# An antibody Fv against a gammaproteobacterial HTH crp-type domain-containing protein

Target: MIALLEDVTFSAIDTRLSKVLLAEESGIITLTHQELATKLGSAREVISRHLKRFEAYGWVSLNRGTVTLLDTEALGKIADKH

Starting Fv (heavy chain H: and light chain L:, each numbered sequentially): VH: QVQLQQSGAEVKKPGSSVKVSCKASGGNSSKYFISWVRQAPGQGLEWMGGIVPLIGLINYAQKFQGRVTITADESTSTAYMELSSLRSEDTAVYYCAQNIIKREYFEYWGKGTLVTVSS VL: SYVLTQPPSASGTPGQRVAISCSGSNSNIGGHKVHWYQQLPGAAPKLLIYSNNKRPSGVPDRFSGSNSGTSASLAISRLQSEDEADYYCAAGVRPNKGAVFGGGTKVTVL

Here is the predicted structure of the unmutated complex.
């Protein structure tokens, strides 16, 4: 996993998205992709694309109106890069 | 503050199934993972599987894949574990245990349900 | 999959210090937050230590935990008769990974 993180380019949006997700105490974020995009000053399509990458890595689960944290350690490393 | 109330002890014959319930009360959150953990007499703790009721996400330990079914009814705050094709080795105390997802530790435990499988 | 290893037993007399080790199958326990559960005879497990070294409210300060990176440890200082129990280390509970428990350590107070 660490080697895969080192091979993958992450943007400032990934860092900021990870921080927003990790701020939720429960680990289930009940914000839409549009609401997350608004918080991050980005377009919904951009946030959706980044969330789907996180899901492909197994770091989150995406469901109707929710983002569930599956790997807080991986997200924490992304959040700490900035 | 959360209390987990489990259904009562059961005696079962080999080849049958058992369904154990776990009702949560006293909590303020629906954002949790609830797990089933069993303990055979004199043995350690063994995770069987769990469910995130809010979103229906289910995960089973590989050892129990195909024999265990975990469900939840969010309207009654009750989770269920059904174990099929029972064998004498399934004699154990079955606990439910709950964590808030981000906390990653079992903060609350039920008192356990003894299931005895005898021929 | 990931395995946590504990000694099967430990013992001491009242007033002594007992330590229980917990090591991971890949020797990098420091990449995990380790939790400890106490199971008194006839009772359900209860949370004793979380996130390596934190005590929930109501747990006496004679219970302490550490994680050196290669091994985690639970220490019971000033051992008392009521500390006679089984103790389990555990890795973090995750919906996509489940839970992993050590094999348990039976602590006997002589």
């Amino acid at each position: 996993m660490i080697a895969l993180l080192e091979d993958v380019t992450f943007s400032a949006i990934d860092t900021r998205l990870s921080k927003v997700l990790l701020a939720e105490e429960s680990g289930i974020i009940t914000l839409t992709h549009q609401e997350l995009a608004t918080k991050l000053g980005s377009a919904r399509e951009v946030i959706s694309r980044h969330l789907k990458r996180f899901e492909a890595y197994g770091w989150v689960s995406l469901n109707r109106g929710t983002v569930t944290l599956l790997d807080t350690e991986a997200l924490g490393k992304i959040a700490d890069k900035h | 503050q959360v209390q987990l109330q489990q259904s009562g002890a059961e005696v079962k014959k080999p080849g049958s199934s058992v369904k154990v319930s776990c009702k949560a009360s006293g909590g303020n959150s629906s954002k949790y993972f609830i797990s089933w953990v069993r303990q055979a007499p004199g043995q350690g703790l063994e995770w069987m599987g769990g469910i995130v009721p809010l979103i229906g996400l289910i995960n089973y330990a590989q050892k129990f894949q195909g024999r265990v079914t975990i469900t939840a009814d969010e309207s009654t705050s009750t989770a269920y574990m059904e174990l099929s094709s029972l064998r004498s080795e399934d004699t154990a105390v079955y606990y439910c245990a709950q964590n808030i997802i981000k906390r990653e530790y079992f903060e609350y435990w039920g008192k356990g349900t003894l299931v005895t499988v005898s021929s | 999959s990931y395995v946590l290893t504990q000694p099967p037993s430990a013992s001491g007399t009242p007033g002594q210090r007992v330590a229980i080790s917990c090591s991971g199958s890949n020797s990098n326990i420091g990449g995990h937050k380790v939790h400890w559960y106490q199971q008194l005879p006839g009772a359900a497990p209860k949370l004793l230590i979380y996130s390596n070294n934190k005590r929930p409210s109501g747990v006496p300060d004679r219970f302490s935990g550490s994680n050196s990176g290669t091994s985690a440890s639970l220490a019971i200082s000033r051992l008392q008769s009521e500390d006679e129990a089984d103790y389990y280390c555990a890795a973090g509970v995750r919906p996509n990974k489940g839970a992993v428990f050590g094999g348990g350590t039976k602590v006997t107070v002589l």

All structures and outcomes here were computed, not measured, with changes in binding reflecting how a model judged each variant's predicted interface.

## Heavy- and light-chain loops

The first candidate put arginine in place of H:Leu54, tyrosine in place of H:Lys102 and glutamine in place of L:His32. It ranked far lower than the starting design, which remained the incumbent. H:Leu54 had rested on target Ile28, L:His32 had grazed target Glu73, and H:Lys102 had hydrogen-bonded to the backbone of target Leu22 and Ser26. The variant could not be placed reliably, and no single change could be blamed.

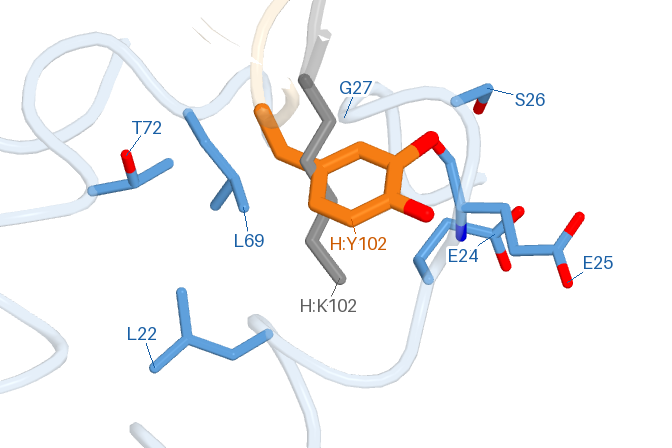
Tyrosine in place of H:Lys102 near target Leu22, Glu25 and Ser26, with the old side chain gray, the new one orange and target residues blue. The close-ups each come from a single predicted structure, whose polar contacts are dashed; some don't hold up in repeat predictions, and the text doesn't count them.

Arginine in place of L:Pro95 was predicted to be severely damaging. The proline had lain against target Leu70, and the variant had no dependable binding geometry. A flexible, charged residue may have replaced neither the ring's nonpolar surface nor its hold on the shape of CDR-L3.

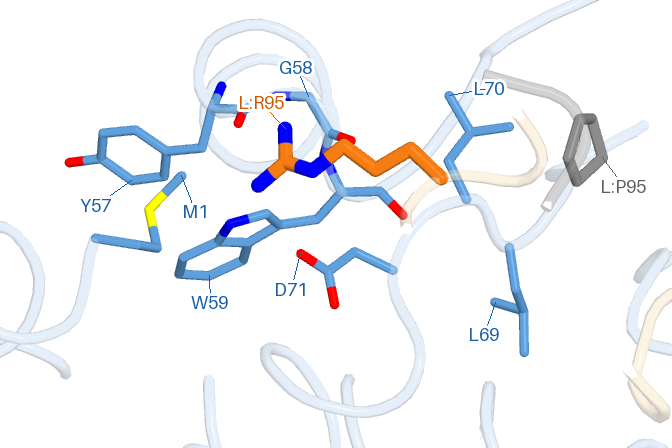
Arginine in place of L:Pro95, overlaid on the earlier design's pose, near target Gly58, Leu70 and Asp71.

## CDR-H2 and the target's strands

With glutamine in place of H:Ile55, the candidate ranked higher and became the incumbent. Isoleucine had simply leaned on target Asn63 and Thr68. Glutamine still touched Asn63, bonded to it through its own backbone, and hydrogen-bonded to target Thr68 and to both the side chain and backbone of Ser61. An amide probably suited this hydroxyl-rich surface better than a hydrocarbon. H:Lys102 also gained a bond to the backbone of target Glu24.

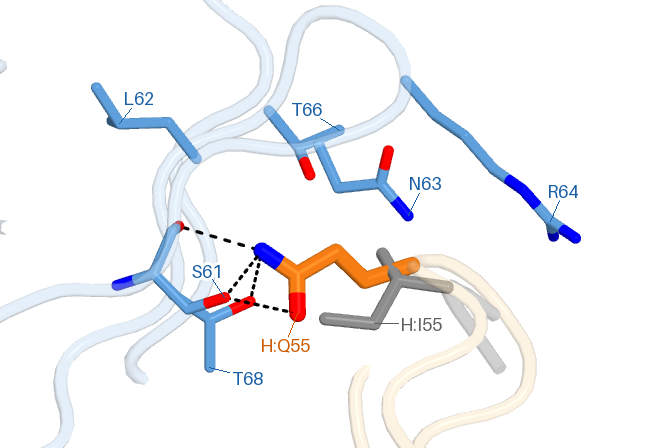
Glutamine in place of H:Ile55, with target Ser61, Asn63 and Thr68.

Phenylalanine in place of H:Pro53 ranked lower. The proline's backbone had hydrogen-bonded to target Arg64, whereas phenylalanine made no lasting contact. H:Gln55 also lost its bond to the backbone of target Ser61, suggesting that proline had helped position the loop.

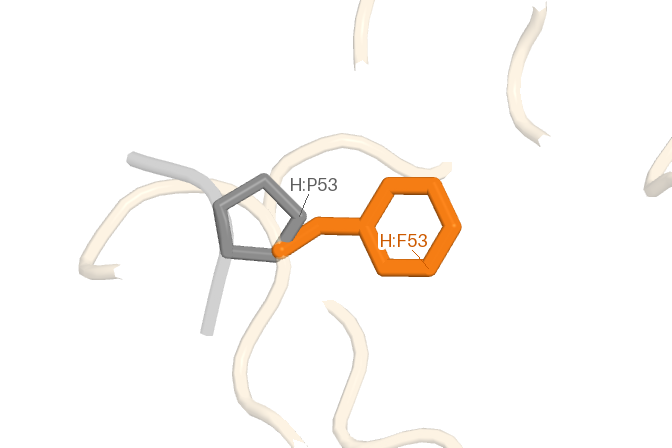
Phenylalanine in place of H:Pro53, with no target residue near enough to draw.

## CDR-L3 and the neighboring heavy-chain loops

Tyrosine in place of L:Asn96 was predicted to be highly damaging. The asparagine had sat against target Leu70, and the model found no convincing placement for the variant. The larger ring may have been hard to accommodate, though no contacts were available to show why.

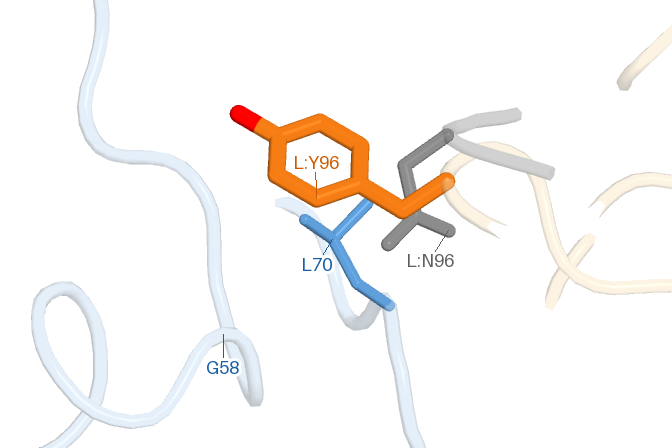
Tyrosine in place of L:Asn96, with target Gly58 and Leu70.

The next candidate combined proline in place of H:Val52, phenylalanine in place of H:Leu54 and lysine in place of L:Arg94, and it ranked lower. Proline lost valine's faint contact with target Ile28, while phenylalanine kept leucine's hold on Ile28 and added Thr68. Lysine preserved arginine's salt bridge to target Asp71 and formed another to Glu73. However, H:Gln55 lost two hydrogen bonds and H:Glu104 came close to the like-charged target Asp71, which may have outweighed those gains.

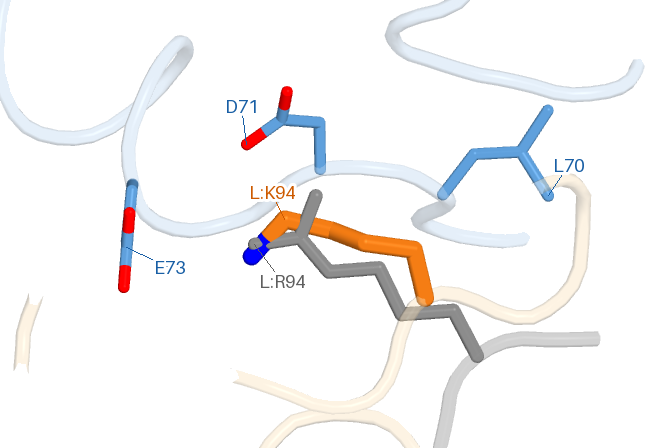
Lysine in place of L:Arg94, with target Leu70, Asp71 and Glu73.

Together, phenylalanine in place of H:Ile101, proline in place of H:Lys102 and glycine in place of L:Arg94 ranked far lower. Both heavy-chain residues had bonded backbone to backbone with target Ser26, and the arginine had paired with target Asp71. No reliable complex emerged. Proline lacks a backbone NH and glycine cannot form a salt bridge, so several losses could have contributed.

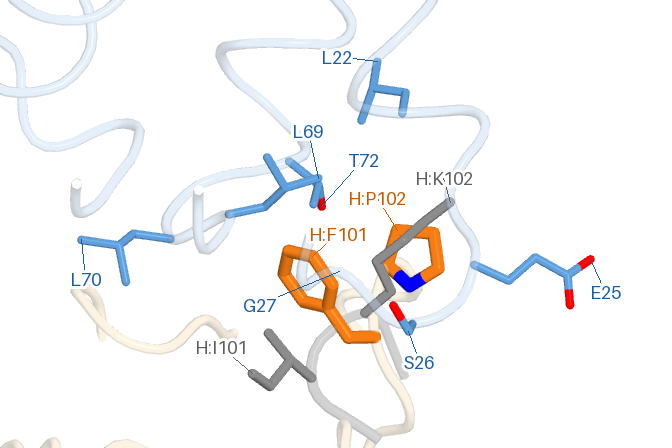
Phenylalanine in place of H:Ile101 and proline in place of H:Lys102, with target Leu22, Glu25 and Ser26.

A candidate with methionine in place of H:Ile100, arginine in place of H:Lys102 and phenylalanine in place of L:Asn96 ranked lower. Methionine extended isoleucine's contact with target Ser26 to Glu25, and phenylalanine lay on target Leu70 as asparagine had. Arginine kept lysine's bond to the backbone of target Leu22 but not those to Glu24 and Ser26. The salt bridge from L:Arg94 to target Asp71 also disappeared. The effects of the three changes could not be separated.

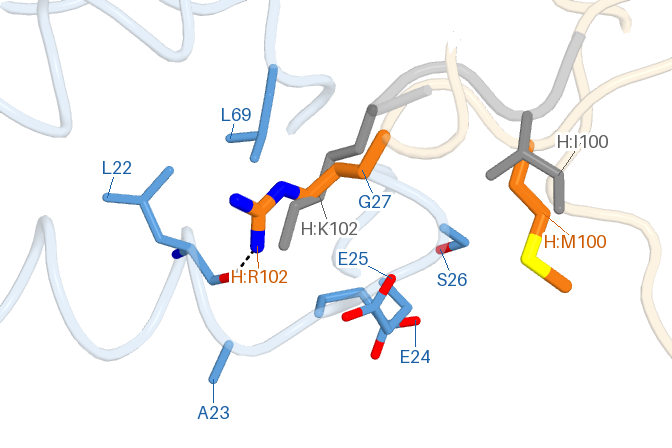
Methionine in place of H:Ile100 and arginine in place of H:Lys102, with target Leu22, Glu24, Glu25 and Ser26.

## The heavy-chain face

Asparagine in place of H:Gln55 was predicted to be strongly advantageous, and this candidate took over as the incumbent. The shorter amide gave up target Ser61 and hydrogen-bonded to Thr66 as well as Thr68, while its backbone bonded to Arg64 as well as Asn63. H:Leu57 now rested on target Thr68. The shorter reach plausibly let CDR-H2 fit more snugly against the strands.

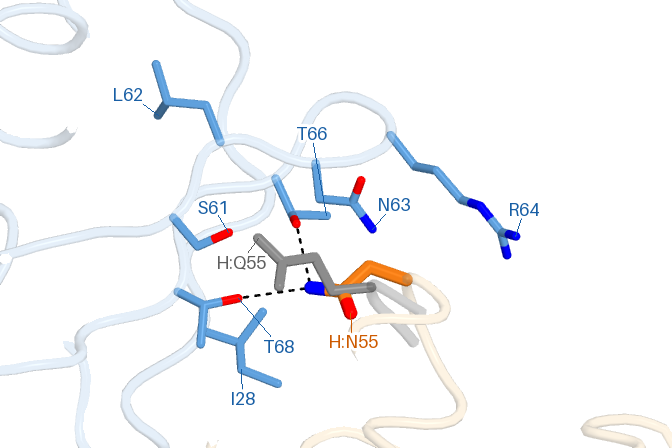
Asparagine in place of H:Gln55, with target Ser61, Asn63, Arg64, Thr66 and Thr68.

Methionine in place of H:Leu54 was predicted to be tolerated, leaving the rank about level and the incumbent unchanged. Leucine by then only brushed target Ile28 and Thr30. Methionine settled against Thr30, apparently too modest a contact to matter.

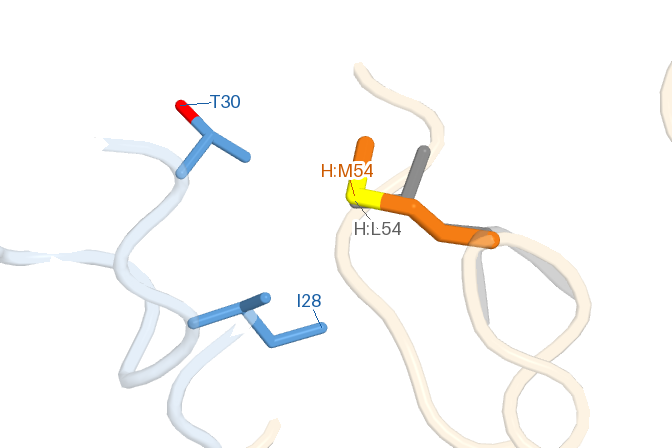
Methionine in place of H:Leu54, with target Ile28 and Thr30.

The design ranked lower with serine in place of H:Lys31. Serine retained lysine's contacts with target Ser26 and Ile28 and even added a hydrogen bond to Ser26, so local contacts did not explain the drop. The cost may have lain in CDR-H2, where H:Asn55 no longer pressed on target Asn63 and H:Leu57 left Thr68.

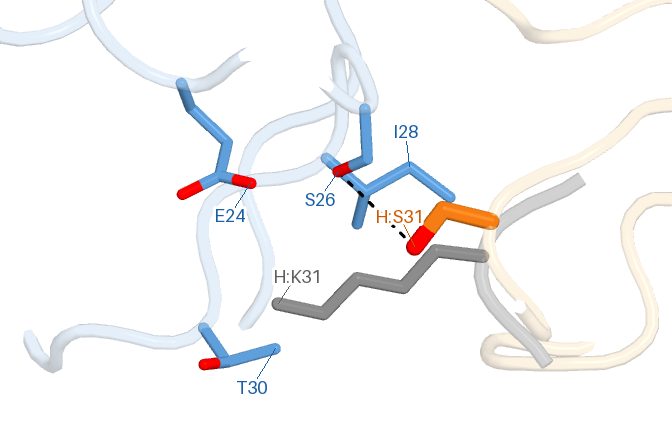
Serine in place of H:Lys31, with target Ser26 and Ile28.

Histidine in place of H:Lys102 was predicted to be damaging. Lysine had run along target Glu25 and Gly27 and hydrogen-bonded to the backbone of Leu22, Glu24 and Ser26. Histidine only touched target Thr72. Shorter and mostly neutral, it seemed unable to reach the carbonyls that lysine's ammonium group had engaged.

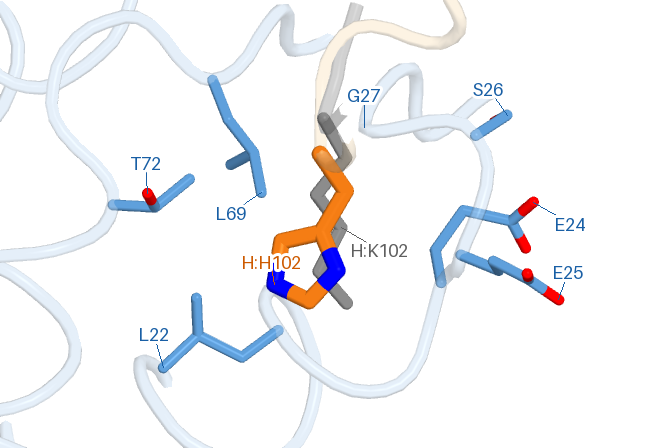
Histidine in place of H:Lys102, with target Leu22, Glu24, Ser26 and Thr72.

## CDR-L3, the rim and CDR-H2

Arginine in place of H:Tyr32, methionine in place of L:Gly31 and aspartate in place of L:Asn96 together ranked higher, and all three were carried forward. Tyrosine and glycine had skimmed target Ile28 and Glu73, respectively, and neither replacement made persistent contact. Aspartate stayed against target Leu70, where L:Arg94 gained both packing and a hydrogen bond to the backbone. H:Lys102 lost its bonds to target Glu24 and Ser26, and H:Asn55 its packing on Asn63. A better-seated CDR-L3 may have compensated, but no change was tested alone.

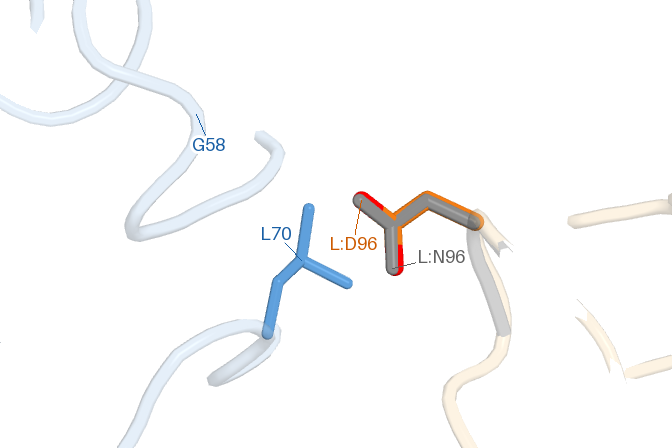
Aspartate in place of L:Asn96, with target Gly58 and Leu70.

On this incumbent, methionine in place of H:Leu54 ranked about the same and was not kept. Both side chains only grazed target Ile28 and Thr30, consistent with a peripheral position.

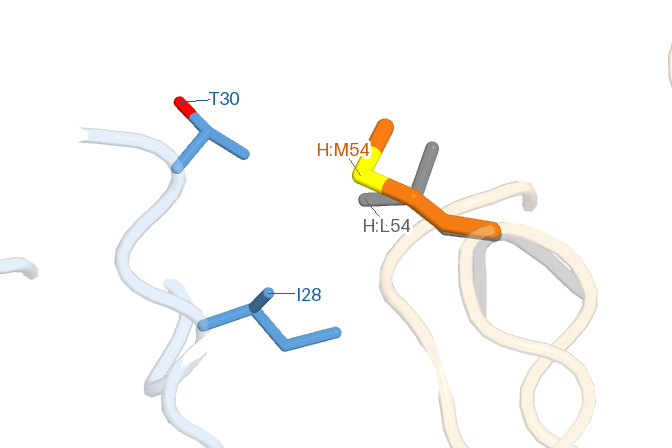
Methionine in place of H:Leu54, beside target Ile28 and Thr30.

Arginine in place of H:Asn55 ranked far lower. It hydrogen-bonded to target Ser61 and Thr68, much as glutamine had, but lost asparagine's bonds to Asn63, Arg64 and Thr66. H:Leu57 and H:Ile101 both left target Thr68, and a new salt bridge from H:Arg103 to target Glu25 did not make up the difference. The long, charged side chain probably disturbed the fit against the strands.

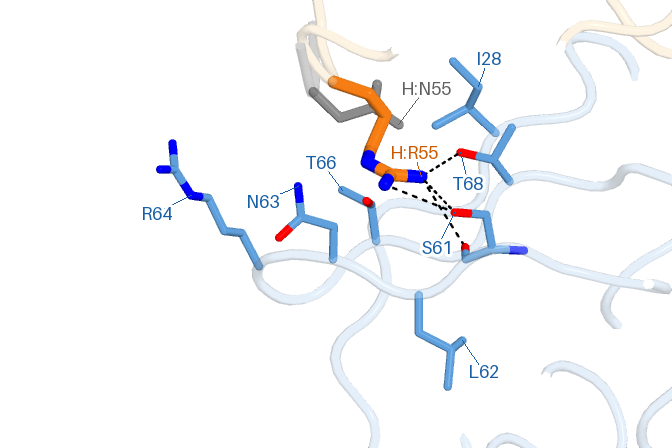
Arginine in place of H:Asn55, with target Ser61, Asn63, Arg64, Thr66 and Thr68.

## The whole interface

The best design carried H:Arg32, H:Asn55, L:Met31 and L:Asp96. It ranked far higher than the start and had a confidently predicted interface.

Best design: VH: QVQLQQSGAEVKKPGSSVKVSCKASGGNSSKRFISWVRQAPGQGLEWMGGIVPLNGLINYAQKFQGRVTITADESTSTAYMELSSLRSEDTAVYYCAQNIIKREYFEYWGKGTLVTVSS VL: SYVLTQPPSASGTPGQRVAISCSGSNSNIGMHKVHWYQQLPGAAPKLLIYSNNKRPSGVPDRFSGSNSGTSASLAISRLQSEDEADYYCAAGVRPDKGAVFGGGTKVTVL

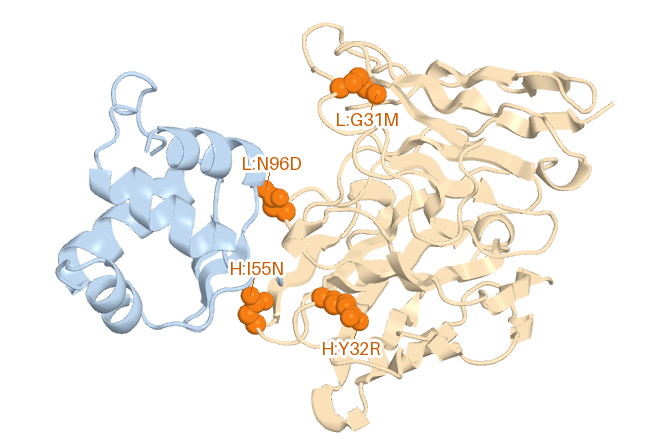
The final complex, with the target pale blue, the binder pale orange and side chains that differed from the start as orange spheres.

The predictions favored a short, neutral amide at H:55, bonding to target Thr66 and Thr68 while its backbone engaged Asn63 and Arg64. They also favored keeping proline at H:53 and lysine at H:31. Along target Leu22 to Ile28, the preferred arrangement paired a nonpolar H:Ile101, backbone-bonded to Ser26, with the long, cationic H:Lys102 reaching the Leu22 backbone. At target Leu70 and Asp71, it combined the positive charge of L:Arg94, the ring of L:Pro95 and a small polar residue at L:96.

H:54 accepted leucine or methionine. The predictions argued against arginine at H:55 or L:95, phenylalanine at H:53, serine at H:31, histidine at H:102 and tyrosine at L:96, and they did not reward an added hydrogen bond or salt bridge when CDR-H2 lost its grip on the strands.